# Minibinder variants against Plasmid maintenance system killer

The target is the bacterial protein Plasmid maintenance system killer.

Target sequence: MSIRSFKDADTQRVWDGESPKRIARNLLKVEDRKLTMIDSAKSLDDLRVPPSNHLEALKGKRLGQHSIRINIQWRVCFTWIDGEAWDVQIVDYHDESKRRK

Starting binder: MLEEVEREMRKLKKAIKKGKIKEAKRIAKRLAKLMKEYIKKNSGDDARVVRYLYKLIKFMLKNNEFSPFELNALSRVLDIFLLMLQ

Computed backbone of the complex, before any changes:
């Protein structure tokens, strides 16, 4: 199990099988699947498949983090260190996508 | 050897907290050299962990990514590394 911590309570609740109000119910299955992919991964390369994950190393205020895509608006961000995923967070990337670098 | 890496990591966190950007960059350069030497002489779990931080610090140095935003992000990453190297 690669996940060691969650950045916020809503992400923890999705992982625990709950339905936080901030997140639409039809996204919960995709979010749970993406979190399961992270928890099952042995290395970052495992997360390049499927390619639709769009694994990305982040910059700026999220330096040291990576993300995988849920949809055009939402991503899962996390810090990956040697088989461990820390500070896992489901993020509304609409605002962050305006900070293209 | 690992104690020296950890000591410089803590100094870097302090410089970041105080907003001392030039000092943080100087510490990052020393830290990179210590991590490189540690990785060359060691293997196993700690060396793999140190290699991840080394790659991040080298990236920051190469691209001059030492703004307050990036340093704040680095400070959290350093916390994680210190926990993992316990």
């Amino acid at each position: 199990m690669s996940i060691r911590s969650f950045k916020d309570a809503d992400t923890q609740r999705v992982w625990d099988g709950e339905s936080p109000k901030r997140i639409a119910r039809n996204l919960l299955k995709v979010e749970d699947r993406k979190l399961t992919m992270i928890d099952s991964a042995k290395s970052l390369d495992d997360l390049r498949v499927p390619p639709s994950n769009h694994l990305e190393a982040l910059k700026g205020k999220r330096l040291g983090q990576h993300s995988i895509r849920i949809n055009i608006q939402w991503r899962v961000c996390f810090t990956w260190i040697d088989g461990e995923a820390w500070d896992v967070q489901i993020v509304d990337y609409h605002d962050e996508s305006k900070r293209r670098k | 050897m690992l104690e020296e890496v950890e000591r410089e990591m803590r100094k870097l966190k302090k410089a970041i907290k105080k907003g001392k950007i030039k000092e943080a960059k100087r510490i990052a350069k020393r830290l990179a050299k210590l991590m490189k030497e540690y990785i060359k002489k060691n293997s196993g779990d700690d060396a793999r962990v140190v290699r991840y931080l080394y790659k991040l610090i080298k990236f920051m140095l190469k691209n001059n990514e030492f703004s307050p935003f990036e340093l704040n992000a680095l400070s959290r990453v350093l916390d994680i590394f210190l926990l993992m190297l316990q």

All structures and binding effects described here are computed predictions, and nothing has been measured.

Step 1. The starting binder takes Y52→S in helix 3 and L78→M in helix 4. Y52 rests against target I81 and D82, while L78 has no lasting target contact. The pair is predicted to weaken binding, so the start remains the incumbent. S52 only grazes the tyrosine's partners, M78 stays unengaged, and binder R76 trades its salt bridge with target D87 for a hydrogen bond to the target K61 backbone. Losing the ring's broad packing surface is the likely cost.

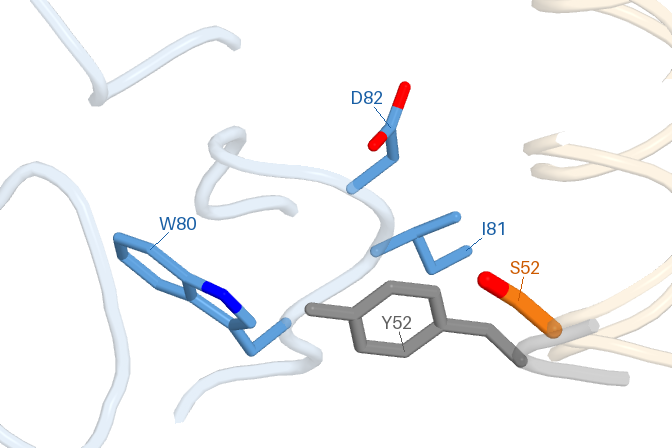
Y52→S beside target W80, I81 and D82, with the old side chain gray, the new one orange and target residues blue. Throughout, dashed lines are the polar contacts of just the one model drawn; some don't hold up in repeat predictions, and the text doesn't count them.

Step 2. Y52→L, R76→N and F81→Y alter two aromatics touching target I81 and the arginine paired with target D87. This variant is far less likely to bind, by the model. It has no reliable placement on the target, so contacts cannot say which mutation is responsible.

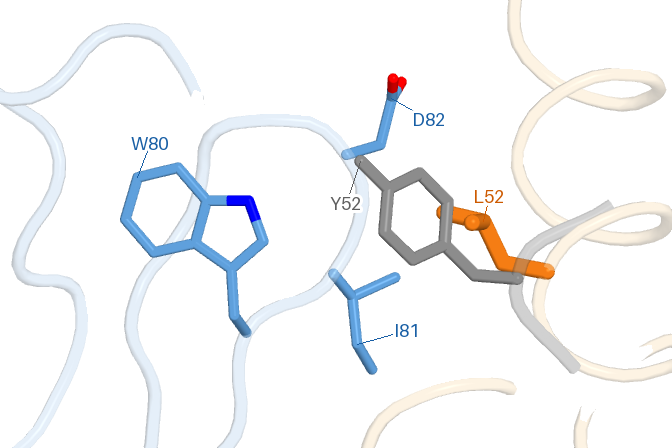
Y52→L, shown with target W80, I81 and D82.

Step 3. In helix 4, F69→D replaces a ring lying against target K61, and L83→I reshapes a side chain on target W86. The pair is predicted to strengthen binding, and the variant becomes the incumbent. Both new residues keep the same partners. Aspartate plausibly suits the positive lysine better, although no salt bridge appears, and isoleucine may fit the tryptophan more snugly. Their contributions cannot be separated.

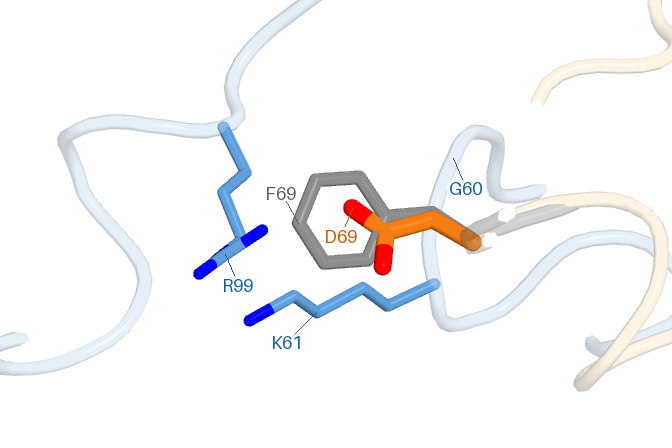
F69→D near target G60, K61 and R99.

Step 4. Helix 3 receives R48→L, Y52→I and F59→M. In the incumbent, R48 forms a salt bridge with target D82, Y52 covers target W80, I81 and D82, and F59 meets target L63. Predicted binding weakens sharply, and the model settles on no dependable complex. Leucine cannot form the salt bridge, and removing the neighboring ring as well may leave too little to hold this patch.

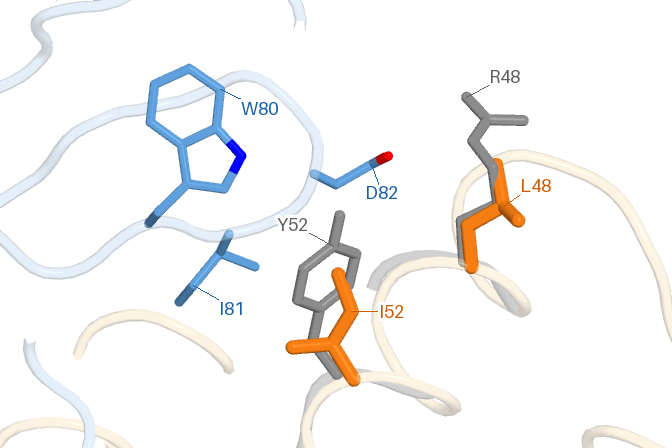
Y52→I and R48→L alongside target W80, I81 and D82.

Step 5. The mutations are D45→S, F59→Q and R76→N. D45 skims target D82, F59 leans on target L63, and R76 now sits near the similarly charged target K7. The set is predicted to improve binding and is carried forward. S45 and Q59 touch their partners only lightly, N76 has no stable contact, and binder V49 gains packing against target I81. Relief of charge repulsion near target K7, and perhaps D82, could explain the gain, though no mutation is tested alone.

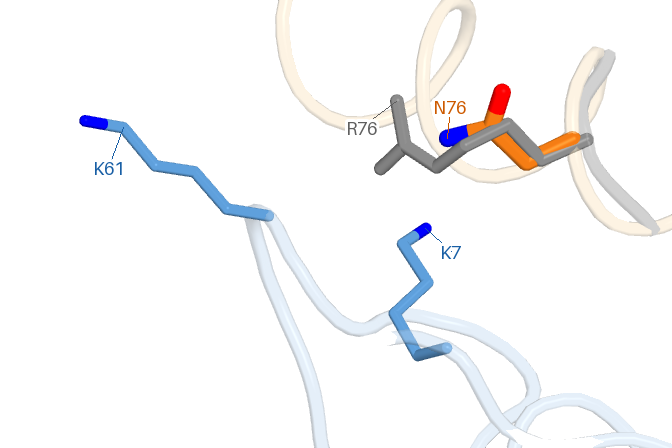
R76→N with target K7 and K61.

Step 6. R48→K changes the partner of target D82, L56→A trims a residue lying over target L63 and G64, and M84→Y replaces one touching target I81, E84 and W86. The model rates binding much less likely and gives no trustworthy arrangement. Lysine keeps the charge, but its shorter reach, the space left by alanine or the rigid tyrosine could each be a problem.

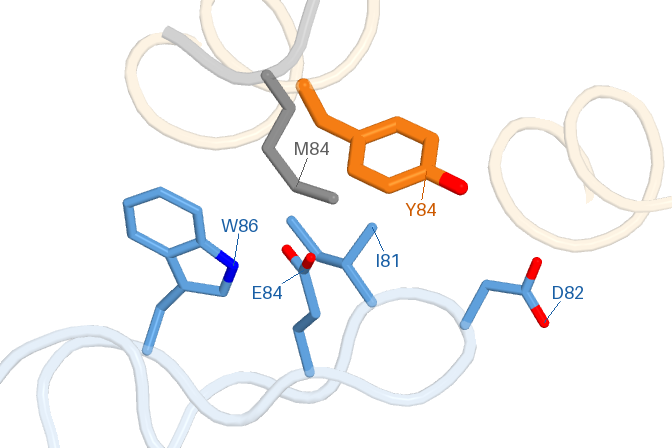
M84→Y among target I81, D82, E84 and W86.

Step 7. Helix 4 takes E70→L and I80→A. E70 lies against target G60 and L63, and I80 sits on the target's strand residues T79, I81 and W86. Together they are predicted to impair binding severely. No convincing bound structure emerges, so lost hydrophobic contact with the strands is only a possible cause, as is the loss of the glutamate.

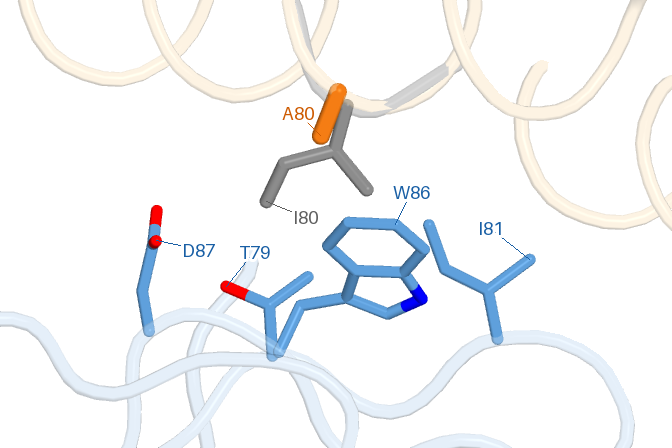
I80→A overlaid on the incumbent's pose, with target T79, I81, W86 and D87.

Step 8. R48→Y and D69→A remove the charges facing target D82 and K61, respectively. Binding is predicted to be much weaker. Y48 hardly reaches its partner and the salt bridge is gone, while binder V49 comes off target I81. A69 still touches the lysine. Both sites lose charge complementarity, which probably matters more than merely staying in contact.

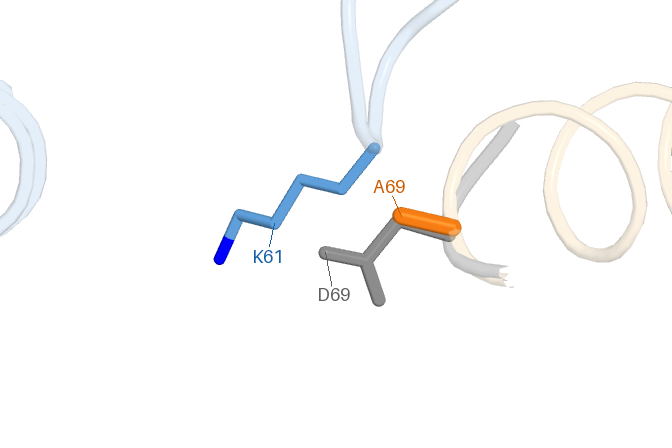
D69→A next to target K61.

Step 9. A73→D and F81→W enlarge helix 4 residues that meet target L63 and I81, respectively. The variant is far less likely to bind, by the model, which cannot place it with confidence. Burying a carboxylate against leucine is generally costly, and tryptophan may be too bulky for its site, but neither explanation is isolated here.

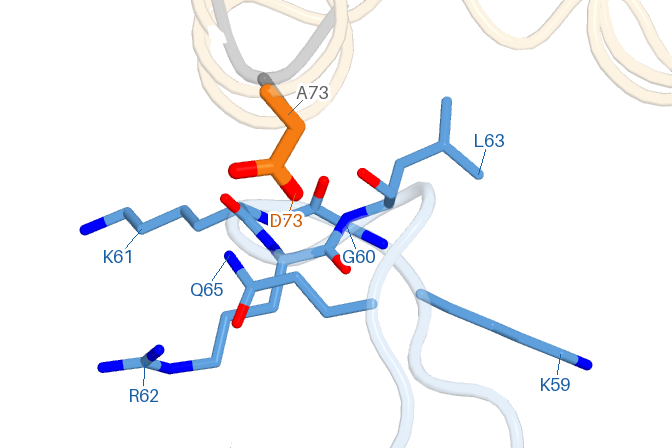
A73→D superimposed on the incumbent's pose, near target G60, K61, R62 and L63.

Step 10. This step combines D69→K, I80→L and I83→T. D69 contacts target K61, I80 spans target T79, I81 and W86, and I83 rests on that same tryptophan. The combination is predicted to weaken binding greatly. K69 shifts to target G60, L80 loses target I81, and T83 only brushes target W86. Repulsion between lysines and looser packing on the strands are both plausible causes.

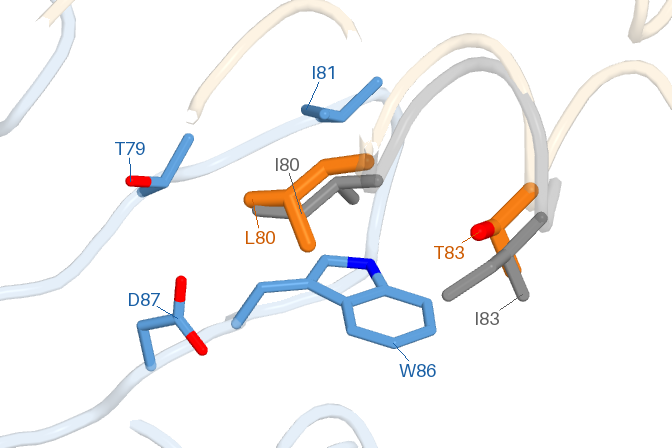
I80→L and I83→T with target T79, I81, W86 and D87.

Step 11. L56→I alters the contact with target L63 and G64, while I80→T and I83→M replace the isoleucines that share target W86. The model predicts a large loss of binding. I56 scarcely meets the loop, T80 gives up target T79, and binder M84 loses target E84, although M83 holds on to the tryptophan. Branching close to the backbone may keep I56 from filling the leucine's space, and polar threonine may add to the cost.

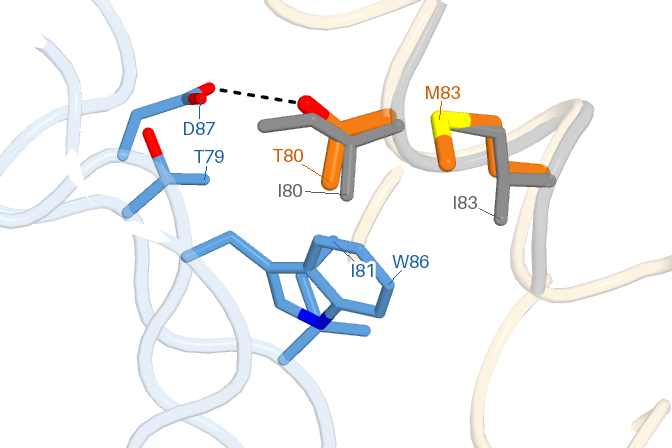
I80→T and I83→M opposite target T79, I81, W86 and D87.

Step 12. Y52→R, Q59→M and D69→N change the ring over target W80, I81 and D82, a light contact with target L63, and the acid beside target K61. They are predicted to impair binding heavily. R52 retains only target I81, M59 remains marginal, N69 still meets the lysine, and binder L56 loses target L63. Thinner packing along helix 3 and the missing negative charge may both contribute.

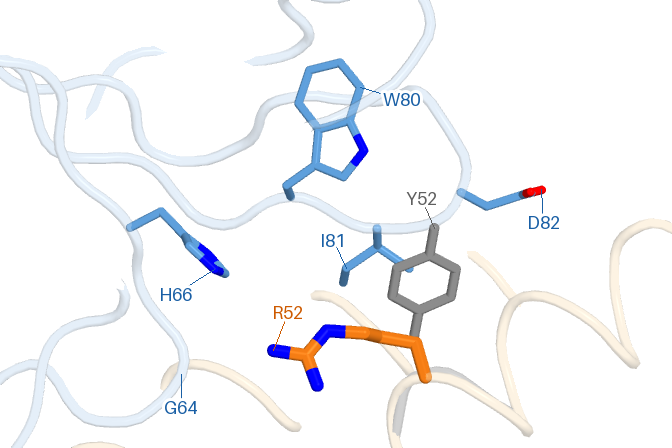
Y52→R amid target G64, H66, W80, I81 and D82.

Step 13. R48→H, L56→N and I83→V act on the salt bridge to target D82, the packing over target L63 and G64, and a contact with target W86. Binding becomes much less likely in the model, and the binder's position is uncertain. Histidine is short and mostly neutral, and asparagine is a polar substitute for leucine, so either could undermine helix 3's hold.

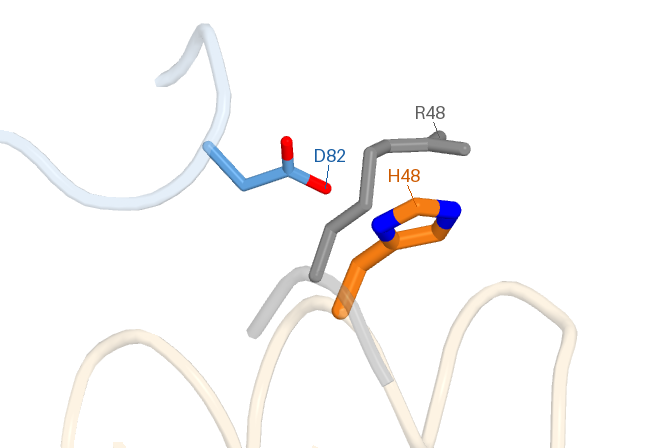
R48→H beside target D82.

Step 14. R48→E, V49→R and Y52→E rearrange the charges on helix 3. R48 pairs with target D82, V49 touches target I81, and Y52 covers both along with target W80. Predicted binding falls steeply. R49 takes over the salt bridge, while E48 makes little contact. E52 keeps some packing and hydrogen bonds to the backbone of target D82, but brings its own charge close to that acid. The new polar bonds apparently do not offset the repulsion and lost hydrophobic surface.

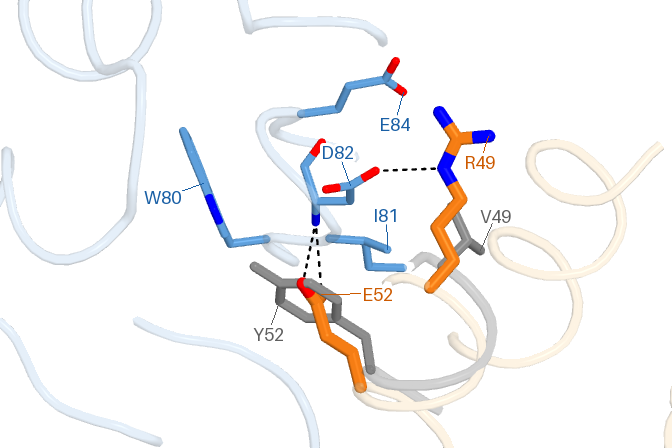
Y52→E and V49→R facing target W80, I81, D82 and E84.

Step 15. V5→I changes a helix 1 residue with no regular target contact, Y52→A removes the ring from target W80, I81 and D82, and E70→N shortens the residue at target G60 and L63. The set is predicted to weaken binding. N70 keeps target L63 and hydrogen bonds to the target G60 backbone, but A52 only just reaches target I81. As in step 1, lost ring packing seems to go uncompensated.

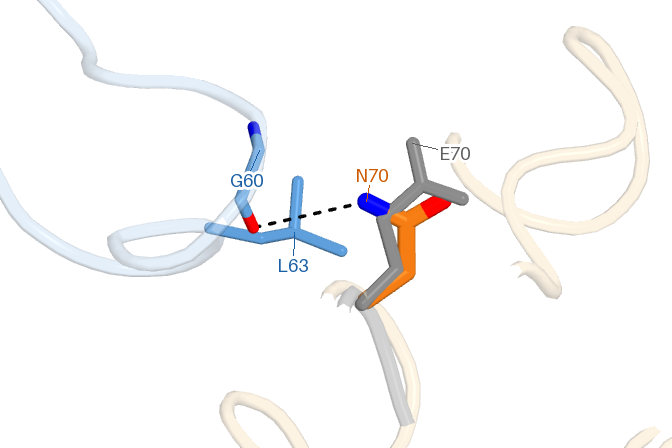
E70→N with target G60 and L63.

Step 16. Y52→A now comes with E37→D in helix 2 and I80→P. E37 has no persistent target contact, Y52 lies on target W80, I81 and D82, and I80 on target T79, I81 and W86. Predicted binding is about unchanged, and the incumbent stays. A52 again makes little contact and P80 loses target T79, but binder A73 gains target R62 and binder V77 gains target G64. Proline may bend or reseat helix 4, adding loop contacts that make up for the missing ring.

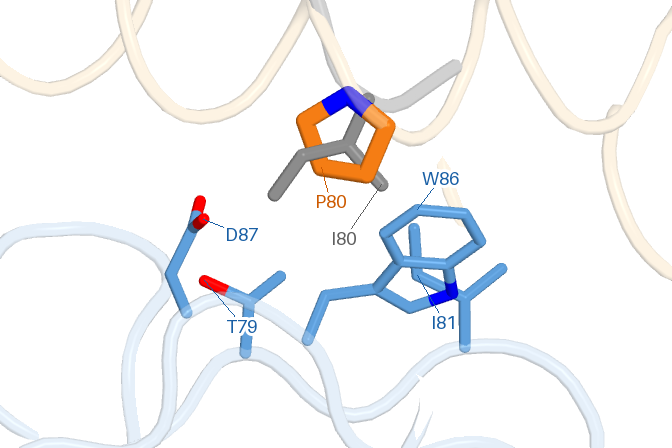
I80→P against target T79, I81, W86 and D87.

Step 17. The binder takes R30→K, F81→V and M84→K. R30 in helix 2 has no consistent partner on the target, F81 touches target I81, and M84 meets target I81, E84 and W86. The variant is about as likely to bind, by the model, and is not kept. V81 has only a faint contact, while K84 packs against target I81 and W86 and forms a salt bridge with target E84. Binder Y52 exchanges packing on target D82 for a hydrogen bond to the target G64 backbone. These polar gains may balance the lost packing.

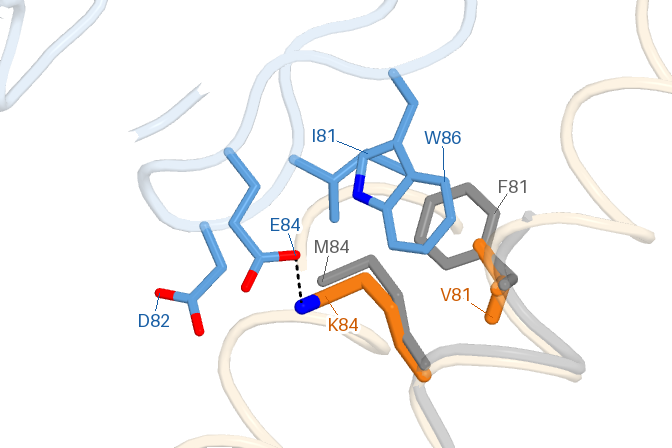
M84→K and F81→V near target I81, D82, E84 and W86.

The best design overall is the incumbent from step 5, carrying D45→S, F59→Q, F69→D, R76→N and L83→I. It is predicted to bind far better than the start, and its interface is modelled with confidence.

Final binder: MLEEVEREMRKLKKAIKKGKIKEAKRIAKRLAKLMKEYIKKNSGSDARVVRYLYKLIKQMLKNNEFSPDELNALSNVLDIFLIMLQ

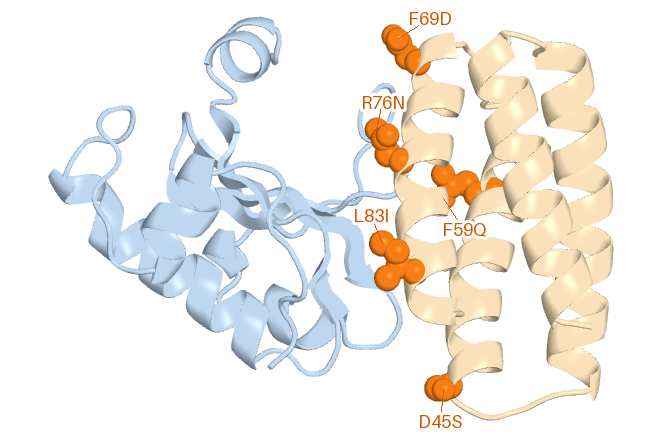
The whole final complex, with the target pale blue, the binder pale orange and side chains that differ from the start as orange spheres.

The predictions favor hydrophobic packing from helices 3 and 4 over two target patches, though every step changes several residues, so preferences at single positions are inferences. On the strands around target I81 and W86, the binder uses V49, aromatic Y52 and F81, and the nonpolar I80, I83 and M84. On the loop around target L63, it uses L56, M60 and a small A73, with E65 and E70 also in contact. Complementary charges flank this packing: arginine at binder 48 for target D82, and aspartate at binder 69 for target K61. Neutral polar residues suit binder positions 45, 59 and 76.

The model disfavors variants that replace binder R48 or L56, put a charge at 73, enlarge the ring at 81, or bring like charges toward target D82, K61 or K7. It tolerates alanine at binder 52 alongside proline at 80, and valine at 81 alongside lysine at 84, which suggests giving up packing only where new contacts can compensate.